A phenylalanine ends the target chain, in a loop just beyond the strands that form much of the binding site. The target is the secretion system C-terminal sorting domain-containing protein of Haliscomenobacter hydrossis, and the binder is a helical minibinder of 93 residues. All structures and outcomes here are computed predictions, untested by experiment.

Target sequence: MFLSERLQDQPMELEWSVKKTSKLISGISGANVFPNPTSDQVTFEINLDHFQPIEVVLMDVNGHTISMKQEGYKGINRIQFSALNTFGVGLISYRIQLKEQQLSGTFIKF

Starting binder: DLAQFEQPLYFFLEQAKKFKKTKDEKLYFKLRKTIIQVINYLRRMRKSVRKEYKKTKSEKLKIEIEQINEIIKTLKKILKFIDEEYILYKLSQ

Predicted structure:
């Protein structure tokens, strides 16, 4: 077996693995956070059934945080962090704090 | 909800191919760091879901654990691919 032939085959095996995993986990995510990954901005779409304050807190793996507060109204609310340059590349955690509930998840800055 | 990892998986695949083509060391280290952070997050999530599964024996939680396992497995394949390409690149210098 030639080494070059084996190396050329690895991307196709990897593509298959990603496709298989994608089919297994495919669905509609709860909170709408996009783009993911992002280079410098991220938008949160939050559907509310009544007027209440929204706080979104982002945190990187080193514990550095930024946040935004906004009054939320019934229907779709959008909160945008327009510059993520205080964060390094990697996984960013978020928490969406509402009056009686909290949502959490992650996105990737790359 | 694990659907959030679908786009990142395709993104990591495309970045791994880009590294193979360009030999960009900054891309390699950035990609490697990010993939490891995602794996570590998934390991923590899996630990939490396994704890709840032991209490409830919920079929939904069992499926979630299987999904997490498959994501981690695929991320490790991507990581192995870029690590091997990096070794070949360094040997060629």
């Amino acid at each position: 077996m030639f080494l070059s032939e084996r190396l050329q085959d690895q991307p196709m095996e990897l593509e298959w693995s990603v496709k298989k995993t994608s089919k297994l986990i495919s669905g509609i995510s709860g909170a709408n956070v996009f783009p993911n990954p992002t280079s410098d901005q991220v938008t949160f779409e939050i559907n509310l059934d009544h007027f209440q304050p929204i706080e979104v807190v982002l945190m990187d793996v080193n514990g550095h945080t930024i946040s935004m507060k906004q009054e939320g109204y019934k229907g779709i609310n959008r909160i945008q962090f327009s510059a993520l340059n205080t964060f390094g590349v990697g996984l960013i955690s978020y928490r969406i704090q509402l009056k009686e509930q909290q949502l959490s998840g992650t996105f990737i800055k790359f | 909800d694990l659907a959030q990892f679908e786009q990142p998986l395709y993104f990591f695949l495309e970045q791994a191919k880009k590294f193979k083509k360009t030999k960009d060391e900054k891309l390699y280290f950035k990609l490697r760091k990010t993939i490891i952070q995602v794996i570590n997050y998934l390991r923590r999530m899996r630990k939490s879901v396994r704890k709840e599964y032991k209490k409830t024996k919920s079929e939904k939680l069992k499926i979630e654990i299987e999904q997490i396992n498959e994501i981690i497995k695929t991320l490790k394949k991507i990581l192995k691919f870029i690590d091997e390409e990096y070794i070949l690149y360094k040997l060629s210098q």

Each round makes one edit to the parent, the best design so far.

In round 1, E6→P in the binder is expected to lower affinity. On helix 1, E6 hydrogen-bonds to target S22 and lies against S26. Proline touches target S22 and I25 but cannot form that bond, and it may also disturb the helix. The edit is dropped.

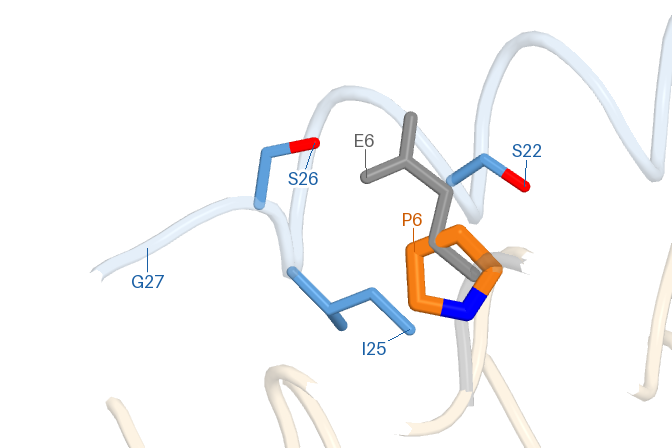
E6→P beside target S22, I25 and S26, with the old side chain gray, the new one orange and target residues blue. The close-ups each come from a single predicted structure, whose polar contacts are dashed; the text goes by what most predictions agree on, which may be fewer bonds.

In round 2, predicted affinity following L2→V turns out about the same. Either side chain, at the start of helix 1, rests on target I25, so the shorter one appears sufficient. The parent keeps L2.

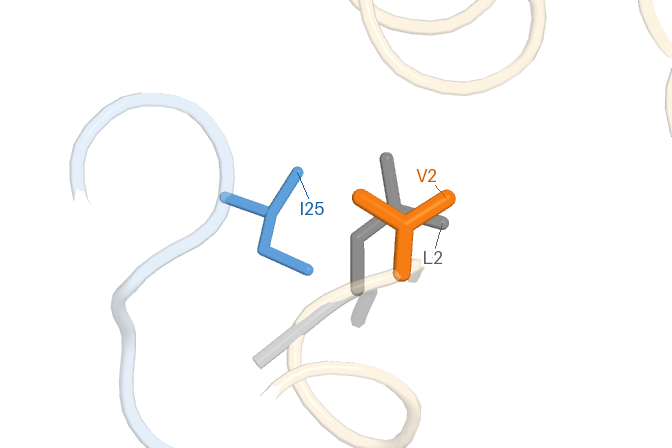
L2→V next to target I25.

In round 3, the binder bearing Y41→F is predicted to engage the target about as tightly as the parent does. Both rings reach from helix 2 to target L91 and T106, suggesting that the hydroxyl adds little. Y41 stays.

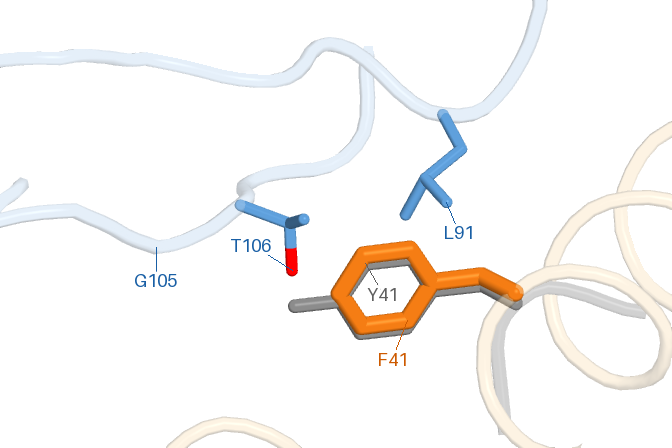
Y41→F with target L91, G105 and T106.

Round 4 brings P8→Y, and modelled binding improves. Proline, on helix 1, contacts only target I108. Tyrosine spreads along the target strand over T106, F107 and I108, and hydrogen-bonds to N36, T106 and the backbone of T106 and F107. A ring with a polar tip plausibly suits this mix of nonpolar surface and polar groups.

Elsewhere, binder K33 gains a bond to the backbone of target V89 and binder V38 meets target L91, while binder Y10, T34 and Q67 give up some packing. The design with Y8 becomes the parent.

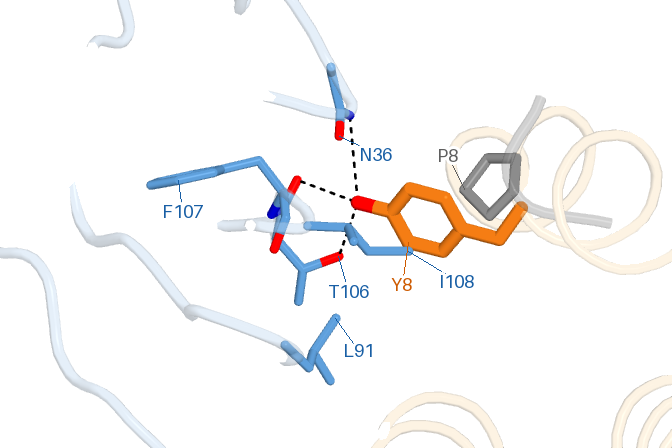
P8→Y among target N36, T106, F107 and I108.

When introduced in round 5, A3→E impairs predicted binding. Alanine, early in helix 1, touches target G27. Glutamate also reaches target I28 and S29 and bonds to the S29 backbone. These added contacts do not explain the decline, and A3 is retained.

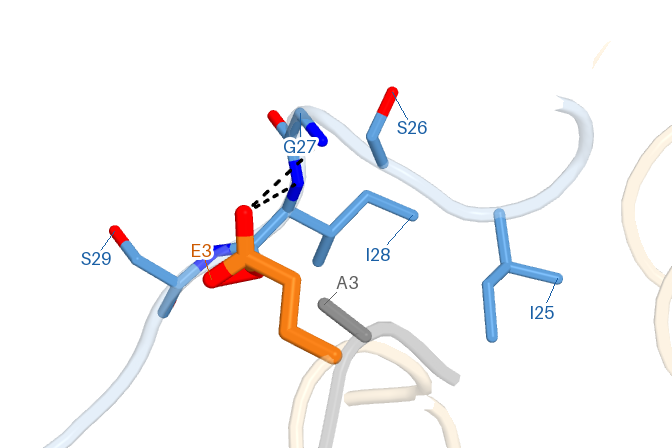
A3→E near target G27, I28 and S29.

The verdict on Y8→K in round 6 is far poorer predicted binding. Lysine still bonds to target T106 and touches I108, but loses tyrosine's bonds to N36 and the strand backbone, along with the F107 contact. A flexible, charged chain seems a poor substitute for the ring, even with new contacts from binder Q7 and F11. Y8 stays.

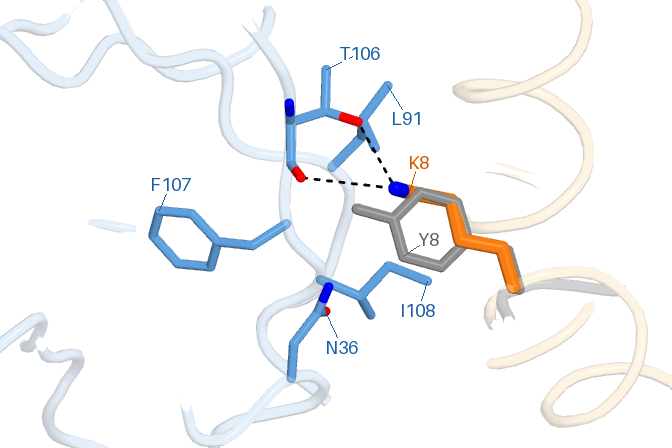
Y8→K with target N36, T106, F107 and I108.

In round 7, Y8→I is expected to lower affinity sharply. Isoleucine retains only the contact with target I108, and its side chain cannot hydrogen-bond. Hydrophobicity alone appears insufficient here, and the edit is discarded.

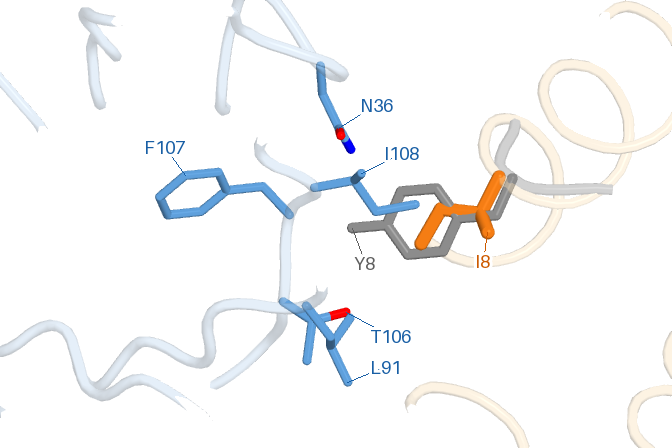
Y8→I beside target N36, T106, F107 and I108.

In round 8, computed affinity following F11→I turns out far lower. F11, on helix 1, lies against target P37 and the terminal F110. With isoleucine the binder cannot be placed reliably, so its new contacts are unknown. The flat ring probably fits those cyclic side chains better than a branched chain can, and F11 remains.

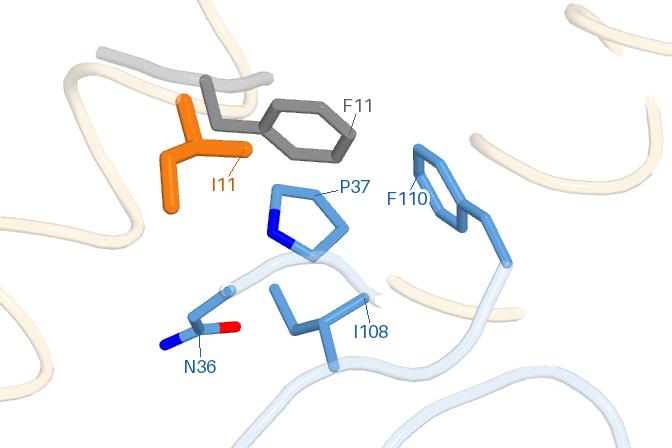
F11→I near target P37, I108 and F110.

In round 9, the binder bearing T34→G is predicted to hold the target much less tightly. Threonine, on helix 2, fits against target G90 and I108, whereas glycine makes no lasting contact. Removing the side chain may leave a gap and loosen the helix. The parent keeps T34.

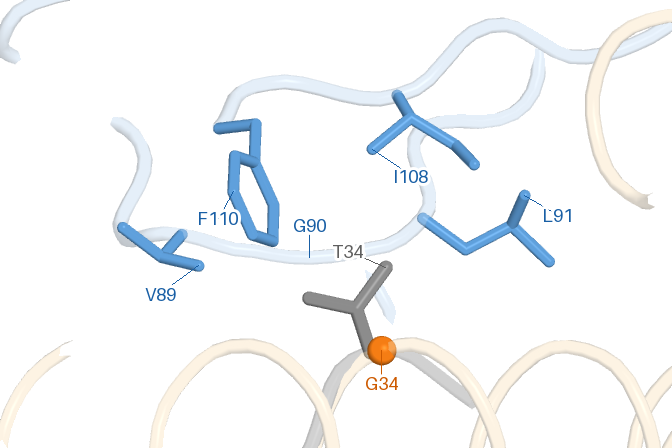
T34→G facing target G90, I108 and F110.

Round 10 brings L31→F, and modelled binding is essentially unchanged. Leucine, on helix 2, presses against target F110, which phenylalanine only grazes. New contacts from binder F11 to target I108 and from binder T34 to target F110 may compensate. L31 stays.

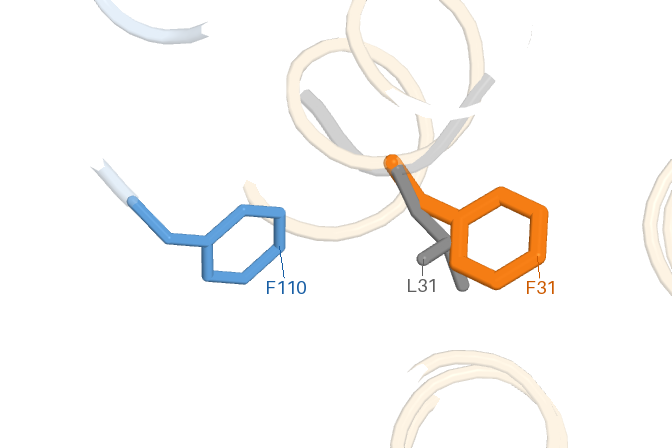
L31→F next to target F110.

When introduced in round 11, F12→D severely impairs predicted binding. F12, on helix 1, covers target I108, and the aspartate variant has no dependable bound arrangement. A likely cause is the exchange of a large nonpolar partner for a small charge that prefers water. The edit is dropped.

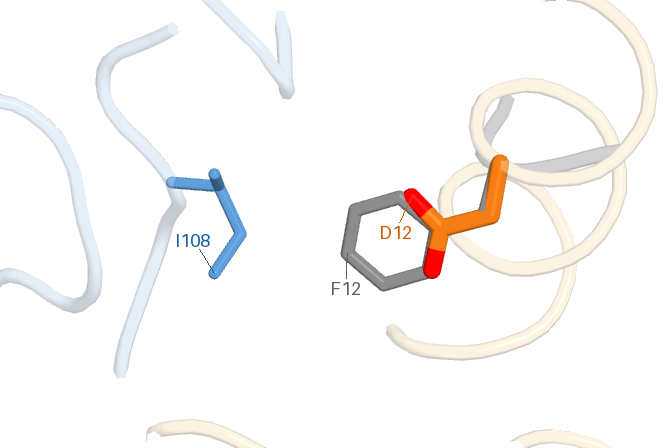
F12→D beside target I108.

The verdict on K20→R in round 12 is little change in predicted binding. Lysine, late in helix 1, just brushes target L7, while arginine rests on target P11. The positive charge is preserved and neither contact seems decisive, so K20 remains.

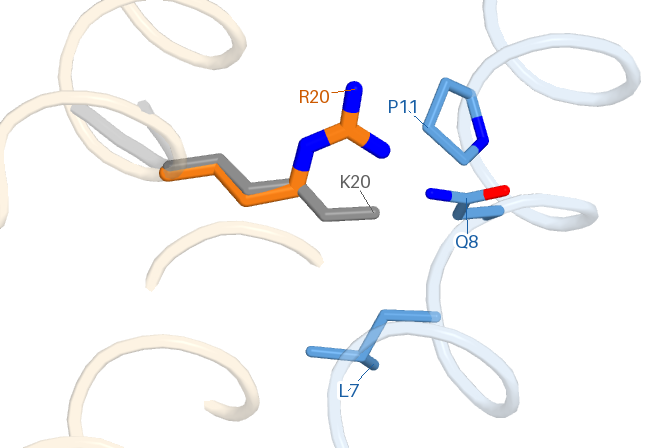
K20→R with target L7, Q8 and P11.

In round 13, Y41→H is expected to leave affinity roughly intact. Histidine keeps tyrosine's contacts with target L91 and T106, so a smaller, more polar ring appears acceptable. The parent is unchanged.

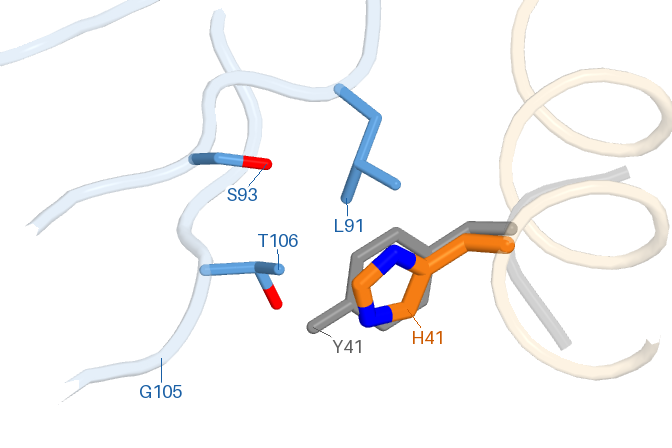
Y41→H near target L91, S93 and T106.

In round 14, computed affinity following E70→Q turns out much the same. Glutamate, on helix 3, touches target L24, and glutamine touches T21 as well. The negative charge seems dispensable, but with no gain E70 stays.

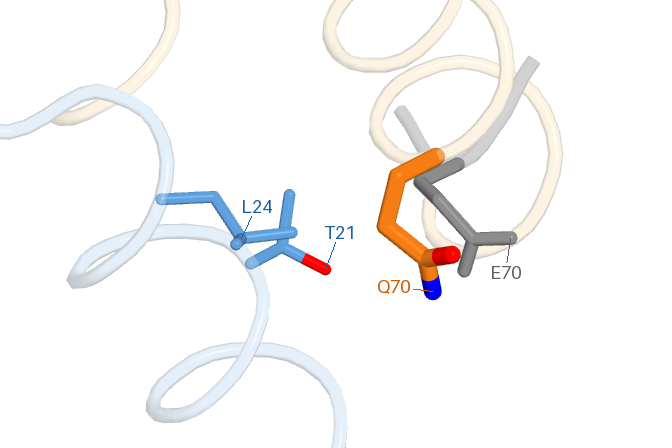
E70→Q beside target T21 and L24.

In round 15, the binder bearing T74→N is predicted to engage the target more tightly than the parent does. Threonine, on helix 3, contacts target S17 and V18 and hydrogen-bonds to T21, whereas asparagine has no consistent partner. Binder A3 also loses target G27, and binder E6 loses target I25 and S26.

Lost contacts do not by themselves explain a gain, though they suggest that gripping this early stretch of the target is not essential. N74 is carried forward with Y8 in the new parent.

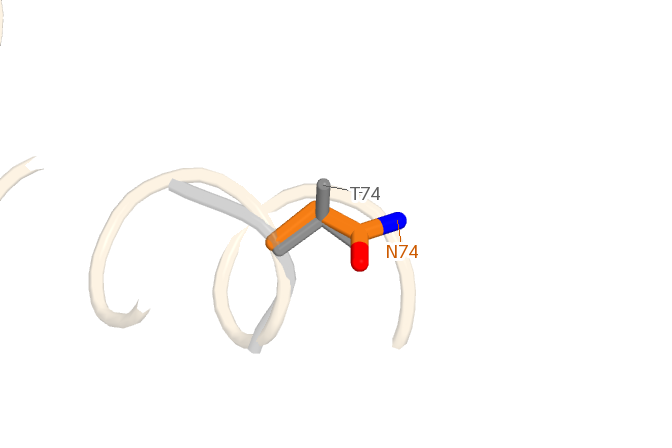
T74→N, with the old binder laid onto the new pose and no target residue close enough to draw.

Round 16 repeats Y41→F on this parent, and modelled binding holds about level. Either ring again lies on target L91 and T106. Binder Q67 and N74 pick up target I25 and S17, respectively, without evident benefit, and Y41 is retained.

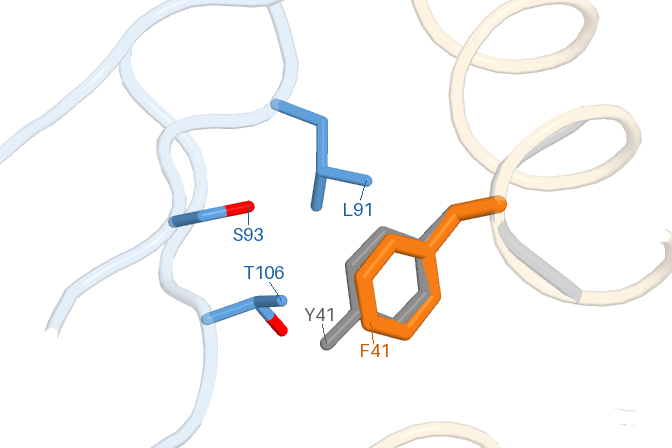
Y41→F with target L91, S93 and T106, the old binder laid onto the new pose.

When introduced in round 17, Y8→D greatly impairs predicted binding. Aspartate touches target I108 but loses tyrosine's hydrogen bonds to N36 and T106. It is probably too short to reach them, and it puts a charge beside a nonpolar side chain. Y8 stays.

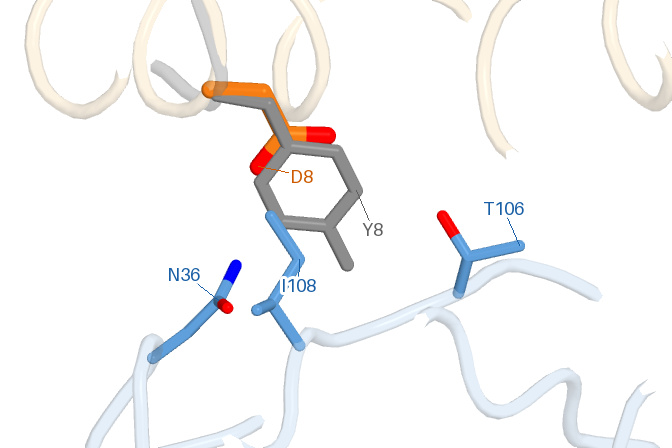
Y8→D near target N36, T106 and I108, the old binder overlaid on the new pose.

The verdict on Q37→E in round 18 is that predicted binding is largely unaffected. From helix 2, both side chains contact target V61 and bond to the backbone of L91. Their shared length and ability to accept a hydrogen bond may matter more than charge. Q37 remains.

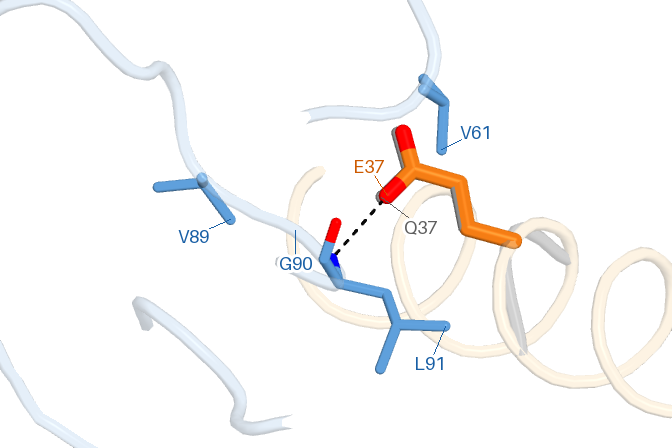
Q37→E beside target V61 and L91, the old binder laid onto the new pose.

In round 19, K30→V is expected to lower affinity. Both residues reach from helix 2 to target V89 and F110, but with valine the binder shifts on the target. Lysine's long, flexible chain may fit where a short, branched one forces an adjustment. The edit is dropped.

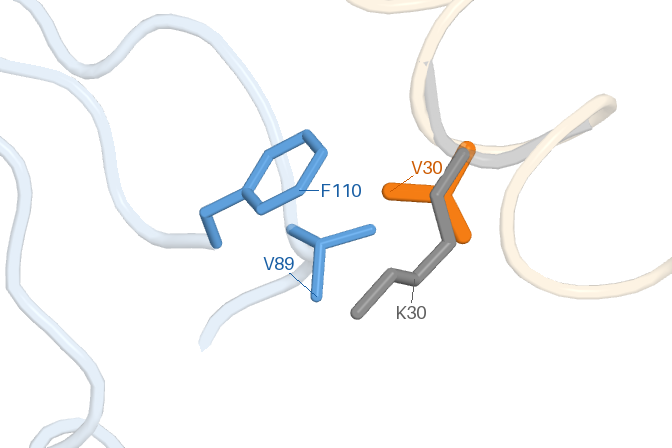
K30→V with target V89 and F110, the old binder overlaid on the new pose.

The best design overall carries P8→Y and T74→N. It is predicted to bind far better than the starting binder, and its interface is modelled with confidence.

Final binder: DLAQFEQYLYFFLEQAKKFKKTKDEKLYFKLRKTIIQVINYLRRMRKSVRKEYKKTKSEKLKIEIEQINEIIKNLKKILKFIDEEYILYKLSQ

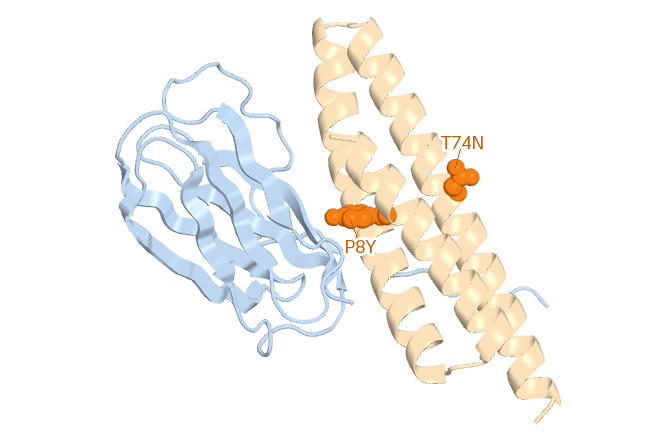
The whole final complex, with the target pale blue, the binder pale orange and side chains that differ from the start as orange spheres.

The predictions favor a binder whose helices 1 and 2 cover the target's nonpolar patch around I108 and F110 and hydrogen-bond along its edges. At binder position 8, tyrosine does best, probably because it both packs and reaches target N36 and T106. Binder F11 and F12 supply aromatic surface, T34 provides a compact side chain against target G90 and I108, and the long K30 is preferred to valine. Binder Q4, Q15, L27, K33 and V38 also line the interface, although no edit tests them.

There is more freedom at binder position 41, where tyrosine, phenylalanine and histidine fare alike, at 37, which accepts glutamine or glutamate, and at 31, which accepts leucine or phenylalanine. Asparagine is favored over threonine at 74, for reasons the contacts leave open. The predictions argue against proline at 6 and glutamate at 3, and most strongly against lysine, isoleucine or aspartate at 8, isoleucine at 11, aspartate at 12 and glycine at 34.